A leucine on a helix of the phosphocarrier protein HPr, from Eubacteriales, sits amid the site that this nanobody covers, close to a strand and a cluster of aspartates.

Target sequence: MSQIRIKLNETADVREFVKAAEKCDFDVDICYGSAMVDAKSILGIISLGLAKILTVQCHGENKDFVREISKFAVA

Starting nanobody: QVQLQESGGGLVQAGGSLRLSCAASGTTLSRYAVGWYRQAPGKERELVASINSEGSTLYADSVKGRFTISRDNAKNTVYLQMNSLKPEDTAVYYCAVASPYYGGYRVTNDYWGQGTQVTVSS

Structure prediction before any mutation:
């Protein structure tokens, strides 16, 4: 299970991220603290909050997805 | 079980106003993010407004300044006040709830209402 830390600052970032996640044929989750949401749900991601450091958990491997979301990655 | 019921749609002249309501049963809306989506014929469903459990609101650029999302916790109801309506606002409007999950079981439940039609004539 891969983990990537990201920050999504505006709604457009969330839409772009979700489009990338939807291309994965496996589940992708986003976590903030103990809360987890479906990374393929725009409203779900918004429920965690914008401009927060979020953890992406991939239940599979897709190098194109990792590359696409690298623009949102943080340290 | 969670049920969402939209109401308040209808036909309105351009420049007019409508208020949509989303009443919920089987859940407490104030604990979750609640959003209004819309889908025009032949287009993808898009999120137009949301309010999270902390009361923070978010709007699509196309509706900023014209639409206002609000919540009445006593009525377990979320509203979308739509002002200065344009023909391009014509769509079926859906209320949705996103519930985060905790612990070991993954639950991917966004809950949706049946939709209410909004038609803005020119």
């Amino acid at each position: 299970m891969s983990q990537i830390r990201i920050k999504l600052n505006e709604t457009a970032d969330v839409r772009e991220f979700v489009k990338a996640a939807e291309k994965c044929d496996f589940d992708v989750d986003i976590c903030y603290g103990s809360a987890m949401v479906d990374a393929k749900s725009i409203l779900g991601i918004i429920s965690l909050g914008l401009a927060k450091i979020l953890t992406v958990q991939c239940h599979g491997e897709n190098k194109d997805f990792v590359r696409e979301i690298s623009k949102f990655a943080v340290a | 079980q969670v049920q969402l019921q939209e109401s308040g749609g209808g036909l309105v002249q351009a420049g007019g106003s409508l208020r949509l309501s989303c009443a919920a049963s089987g859940t407490t809306l104030s604990r979750y993010a609640v959003g209004w989506y819309r889908q025009a014929p032949g287009k993808e469903r898009e999120l137009v407004a949301s309010i999270n459990s902390e009361g923070s609101t978010l709007y699509a650029d196309s509706v900023k300044g014209r639409f206002t999302i609000s919540r009445d916790n006593a009525k377990n109801t979320v509203y979308l006040q739509m002002n200065s309506l344009k023909p391009e606002d014509t769509a079926v409007y859906y209320c949705a709830v996103a519930s985060p999950y905790y612990g070991g079981y993954r639950v991917t439940n966004d809950y949706w209402g049946q939709g209410t039609q909004v038609t803005v004539s020119s």

Every structure and every statement about binding here comes from computation, not experiment. Residues are numbered sequentially along each chain, not by an antibody scheme. All mutations are in the nanobody, and each candidate is compared with the parent sequence, the best design so far.

## Candidate 1: Ser50→Asp

What does Ser50→Asp do in CDR2?

Result: The candidate is predicted to bind more weakly and is set aside. Ser50 only grazes HPr's Leu43 and Ile46, and the variant has no reliable pose. A charge beside these hydrophobic side chains is probably costly.

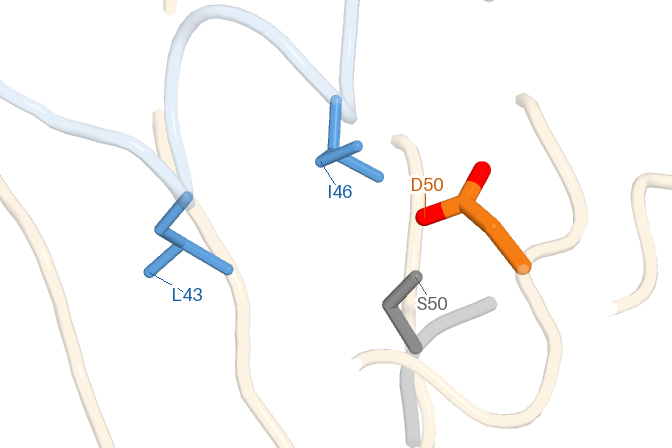
Ser50→Asp beside HPr's Leu43 and Ile46, with the old side chain gray, the new one orange and target residues blue. These views use one predicted model apiece and draw its polar contacts as dashes; some don't hold up in repeat predictions, and the text doesn't count them.

## Candidate 2: Tyr101→Ile/Thr108→Ile

How does CDR3 respond to Tyr101→Ile/Thr108→Ile?

Result: Predicted affinity falls, so the parent stays. Tyr101 hydrogen-bonds to HPr's Asp29, pairs backbones with Met36 and rests on Met36 and Val37, while Thr108 touches the target's Asp38. Isoleucine offers no side-chain hydrogen bonds, but the variant's placement is uncertain and neither mutation can be blamed alone.

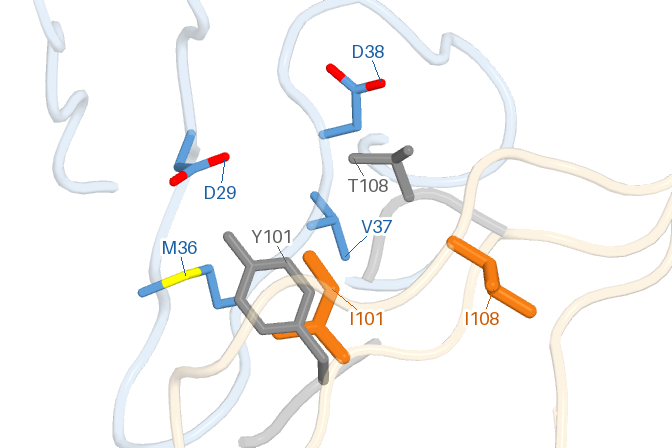
Tyr101→Ile/Thr108→Ile with HPr's Asp29, Met36, Val37 and Asp38.

## Candidate 3: Arg106→Leu

What follows from Arg106→Leu in CDR3?

Result: It scores far below the parent and is dropped. Arg106 forms salt bridges with HPr's Asp27, Asp29 and Asp38. No dependable pose emerges with leucine, which presumably leaves this acidic cluster without a countercharge.

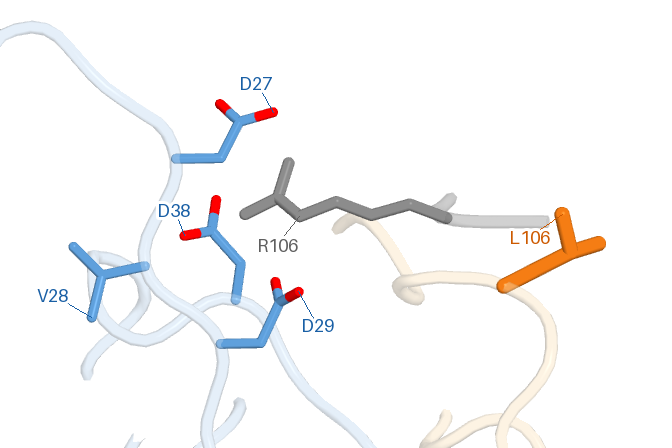
Arg106→Leu with HPr's Asp27, Val28, Asp29 and Asp38.

## Candidate 4: Ala98→Tyr

How does Ala98→Tyr in CDR3 fare?

Result: It is predicted to bind more tightly and becomes the parent sequence. Alanine touches only HPr's Leu43. Tyrosine also covers Val37 and Gly44 and hydrogen-bonds to the Asp38 backbone, plausibly tying helix and strand contacts together.

Elsewhere, the nanobody's Asn52 gains packing and a hydrogen bond at HPr's Ile46, and its Glu54 pairs with HPr's Lys52. Its Tyr37 and Asp110 lose hydrogen bonds to the target.

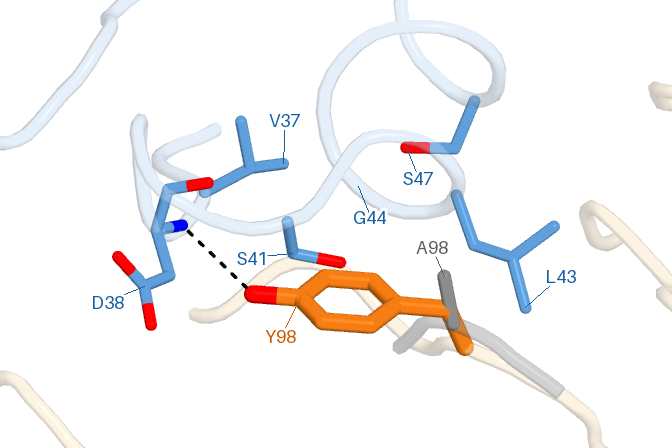
Ala98→Tyr with HPr's Val37, Asp38, Ser41, Leu43, Gly44 and Ser47.

## Candidate 5: Val97→Tyr

What is the effect of Val97→Tyr in CDR3?

Result: Predicted affinity is essentially unchanged, and the parent stays. Both side chains merely brush HPr's Leu43, although neighboring Tyr98 gains contact with the target's Ser41.

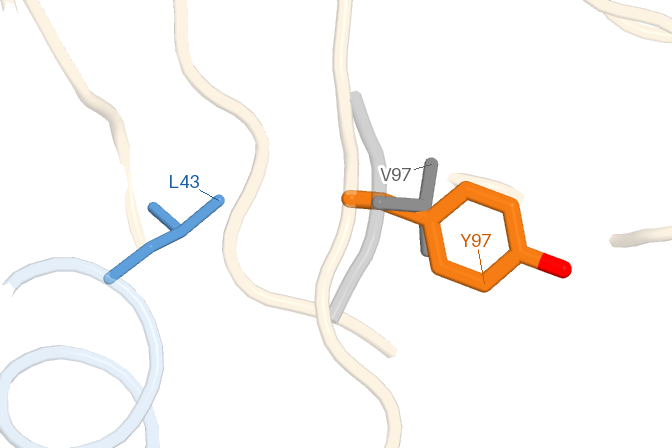
Val97→Tyr near HPr's Leu43.

## Candidate 6: Asn52→Tyr/Tyr101→Trp

What happens with Asn52→Tyr/Tyr101→Trp, in CDR2 and CDR3?

Result: The pair is predicted to stabilize the complex, and both are carried forward. Tyr52 keeps the hydrogen bond to HPr's Ile46 backbone and packs against Ser47 and Gly49 instead of Ile46. Trp101 gives up tyrosine's hydrogen bonds to the target's Asp29, Val37 and Asp38, but retains the Met36 backbone pairing and lies across all four residues.

The nanobody's Glu44 gains a salt bridge to HPr's Lys19, while Glu54 loses its own. Broader aromatic packing may explain the gain, but neither mutation is tested alone.

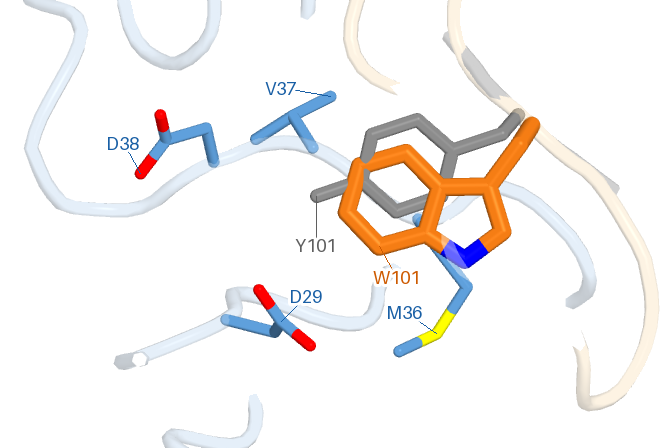
Tyr101→Trp with HPr's Asp29, Met36, Val37 and Asp38.

## Candidate 7: Arg106→Lys

How does Arg106→Lys compare?

Result: The predicted effect is negative, so arginine stays. Lysine preserves the salt bridges to HPr's Asp27, Asp29 and Asp38, but packs against Asp38 instead of the other two. Arginine's broad guanidinium group probably spans the cluster better than a single ammonium group.

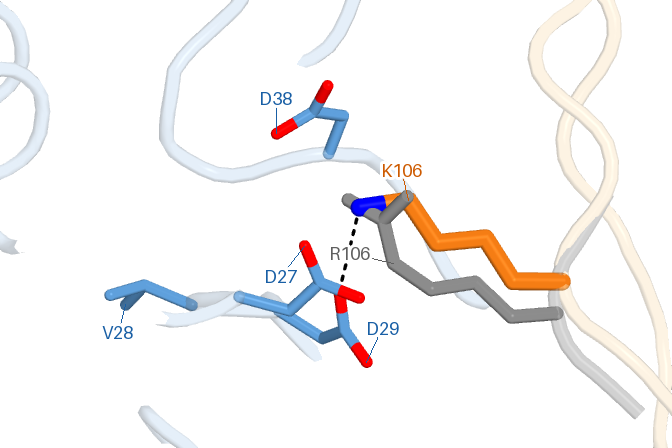
Arg106→Lys with HPr's Asp27, Val28, Asp29 and Asp38.

## Candidate 8: Val97→Tyr

What does Val97→Tyr do in the current parent?

Result: This time it scores above the parent and is kept. Tyrosine, like valine, hardly reaches HPr's Leu43, so contacts do not explain the gain. The background now includes Tyr52 and Trp101, which suggests that the effect depends on context.

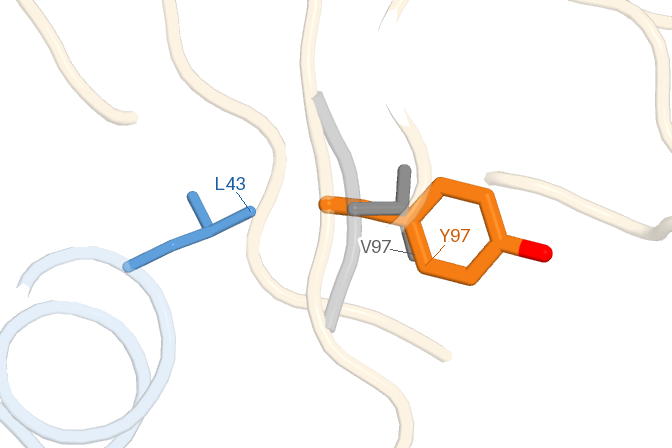
Val97→Tyr near HPr's Leu43.

## Candidate 9: Tyr98→Val

Where does Tyr98→Val leave the design?

Result: Predicted affinity falls, and the mutation is discarded. Valine still touches HPr's Leu43 and Gly44, but loses Val37, Ser41 and the hydrogen bond to the Asp38 backbone.

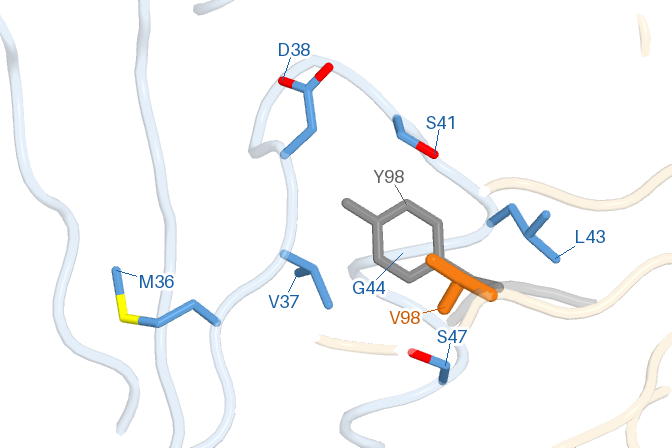
Tyr98→Val with HPr's Met36, Val37, Asp38, Ser41, Leu43, Gly44 and Ser47.

## Candidate 10: Leu58→Gln

What comes of Leu58→Gln in CDR2?

Result: It is predicted to bind much more weakly, so leucine stays. Leu58 lies against HPr's Ile46 and Leu50, whereas glutamine reaches only Leu50. The nanobody's Tyr52 also loses its hold on HPr's Ile46 and Ser47, and Asp110 its hydrogen bond to Ser41. A polar amide seems to unsettle this hydrophobic patch and its surroundings.

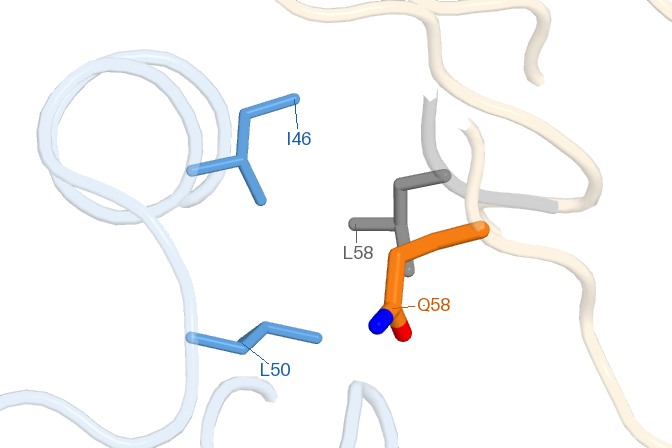
Leu58→Gln with HPr's Ile46 and Leu50.

## Candidate 11: Tyr98→Ala

What does the reversion Tyr98→Ala do?

Result: It scores about level with the parent, which keeps tyrosine. Alanine retains only the contact with HPr's Leu43, while the nanobody's Tyr37 picks up HPr's Ile42. The lost contacts do not account for a tie, and tyrosine's earlier advantage appears to depend on the background.

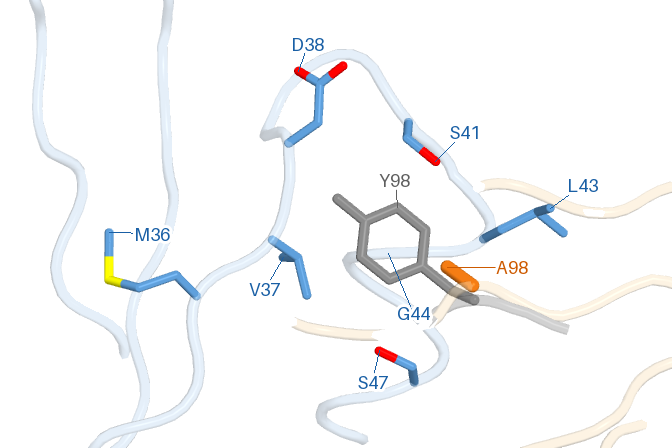
Tyr98→Ala with HPr's Met36, Val37, Asp38, Ser41, Leu43, Gly44 and Ser47.

## Candidate 12: Tyr98→Leu

How is Tyr98→Leu received?

Result: The predicted effect is strongly negative, and the parent stands. The variant cannot be placed with confidence. Since alanine is tolerated, losing the ring is not explanation enough, and leucine's branched shape may fit poorly against HPr's Leu43 and Gly44.

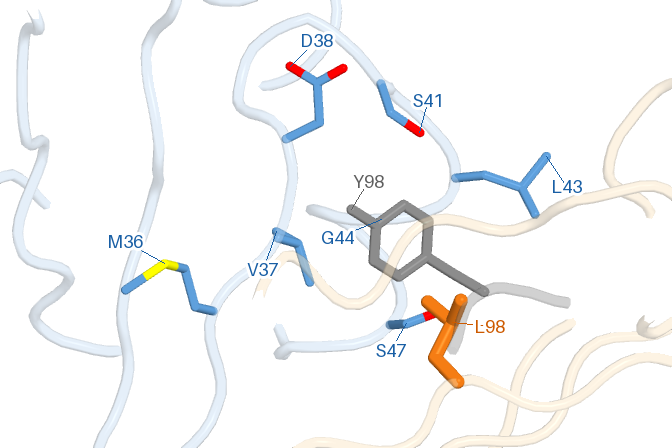
Tyr98→Leu with HPr's Met36, Val37, Asp38, Ser41, Leu43, Gly44 and Ser47.

## Candidate 13: Tyr52→Leu/Trp101→Ser

What results from Tyr52→Leu/Trp101→Ser?

Result: The pair is predicted to destabilize the complex and is not kept. Leu52 touches HPr's Ile46 but lacks the hydrogen bond and the contacts with Ser47 and Gly49. Ser101 keeps only the backbone pairing with the target's Met36. The nanobody's Ala96 and Trp112 also leave HPr's Leu43, as Ala33 meets it. Reduced packing is a likely cause, though the two mutations cannot be separated.

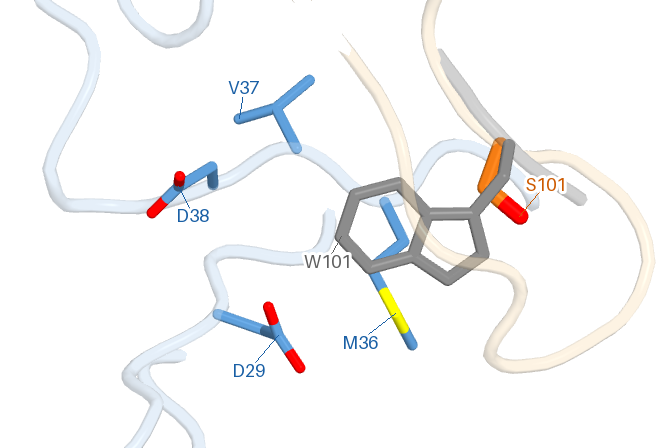
Trp101→Ser with HPr's Asp29, Met36, Val37 and Asp38.

## Candidate 14: Tyr102→Leu

How does Tyr102→Leu in CDR3 turn out?

Result: It scores below the parent, so tyrosine remains. The ring covers HPr's Ser34 and Ala35, while leucine touches only Ser34. A flat face probably suits these small residues better.

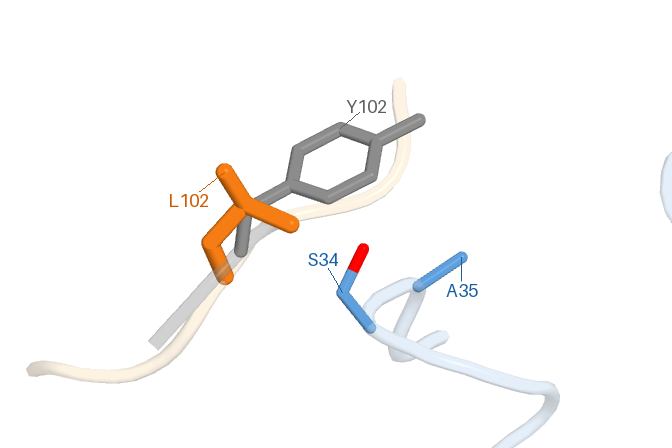
Tyr102→Leu with HPr's Ser34 and Ala35.

## Candidate 15: Tyr98→Gln

What does Tyr98→Gln bring?

Result: Predicted affinity falls sharply, and the candidate is dropped. Glutamine keeps the hydrogen bond to HPr's Asp38 backbone and touches Leu43 and Gly44, but loses Val37 and Ser41. Alanine keeps less yet fares better, so burying a flexible polar side chain may be the cost.

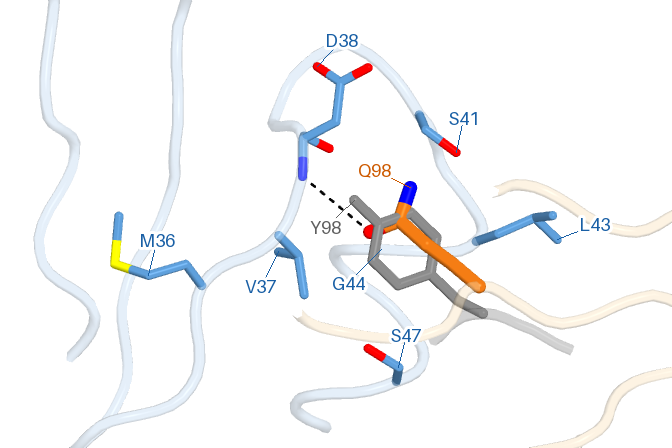
Tyr98→Gln with HPr's Met36, Val37, Asp38, Ser41, Leu43, Gly44 and Ser47.

## Candidate 16: Pro100→Leu

What changes with Pro100→Leu in CDR3?

Result: The variant is predicted to bind more weakly, so proline stays. Pro100 rests on HPr's Val37, and leucine meets Leu48 instead. Proline's rigidity may also help hold neighboring Trp101 against the target's strand.

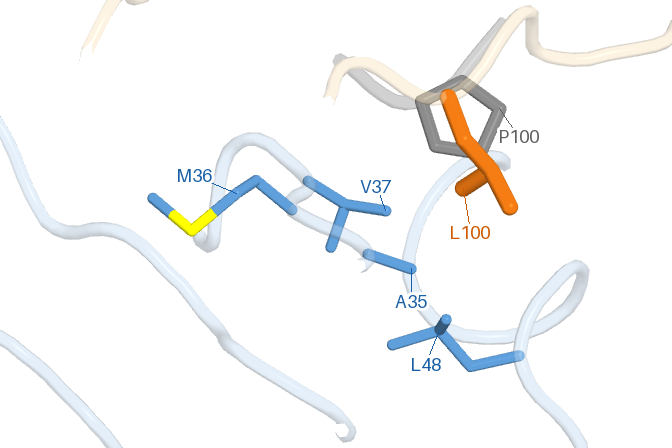
Pro100→Leu with HPr's Ala35, Met36, Val37 and Leu48.

## Candidate 17: Tyr97→Pro

How does the design take Tyr97→Pro?

Result: It scores far below the parent and is set aside. Tyr97 has only marginal contact with HPr's Leu43, yet the variant yields no trustworthy pose. Proline lacks a backbone NH and may distort the base of CDR3.

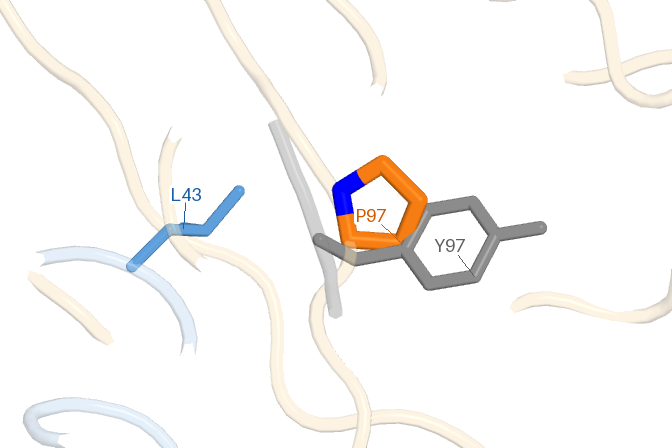
Tyr97→Pro near HPr's Leu43, with the variant laid onto the parent's pose.

## Candidate 18: Thr108→Ser

What effect does Thr108→Ser have in CDR3?

Result: Predicted affinity rises, and the mutation is kept. In this parent, Thr108 has no steady contact with the target. Serine touches HPr's Asp38 and hydrogen-bonds to it, perhaps because the hydroxyl turns more freely without threonine's methyl group.

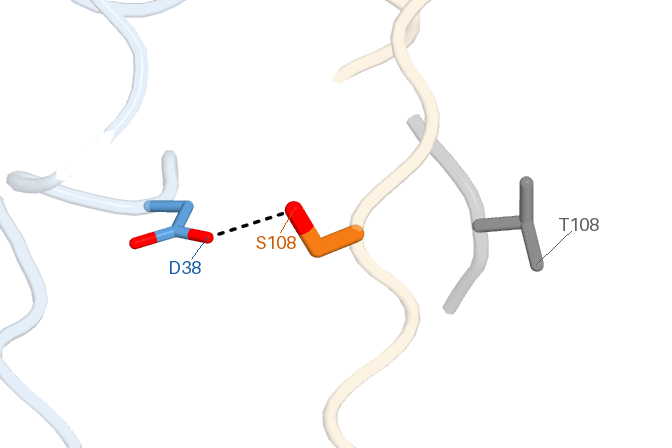
Thr108→Ser with HPr's Asp38.

## The final design

Candidate 18 is the best overall. It carries Asn52→Tyr/Val97→Tyr/Ala98→Tyr/Tyr101→Trp/Thr108→Ser, has a confidently modelled interface and is predicted to bind far more tightly than the starting nanobody.

Final sequence: QVQLQESGGGLVQAGGSLRLSCAASGTTLSRYAVGWYRQAPGKERELVASIYSEGSTLYADSVKGRFTISRDNAKNTVYLQMNSLKPEDTAVYYCAYYSPWYGGYRVSNDYWGQGTQVTVSS

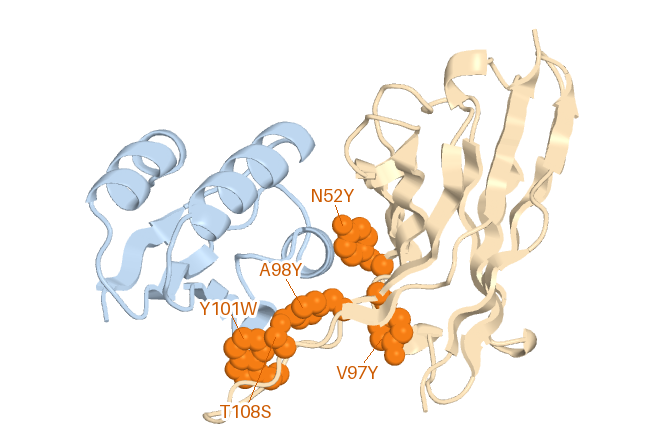
The final complex, with HPr pale blue, the nanobody pale orange and side chains that differ from the start as orange spheres.

## What HPr wants from a binder

At HPr's acidic cluster of Asp27, Asp29 and Asp38, the predictions favor arginine at nanobody position 106, with serine at 108 bonding to Asp38. Along the target's Ser34 to Asp38, they favor Pro100 followed by aromatic rings at 101 and 102, with backbone pairing to Met36.

Around HPr's Leu43, Ile46 and Leu50, they favor hydrophobic cover, notably leucine at nanobody position 58. Position 98 prefers tyrosine, although alanine ties with it in the later background. Tyr52 and Trp101 are supported only as a pair, and Tyr97 helps only once they are present.

The predictions argue against aspartate at nanobody position 50, glutamine at 58, proline at 97, and valine, leucine or glutamine at 98. They also disfavor leucine at 100, 102 or 106, and even the conservative exchange of Arg106 for lysine.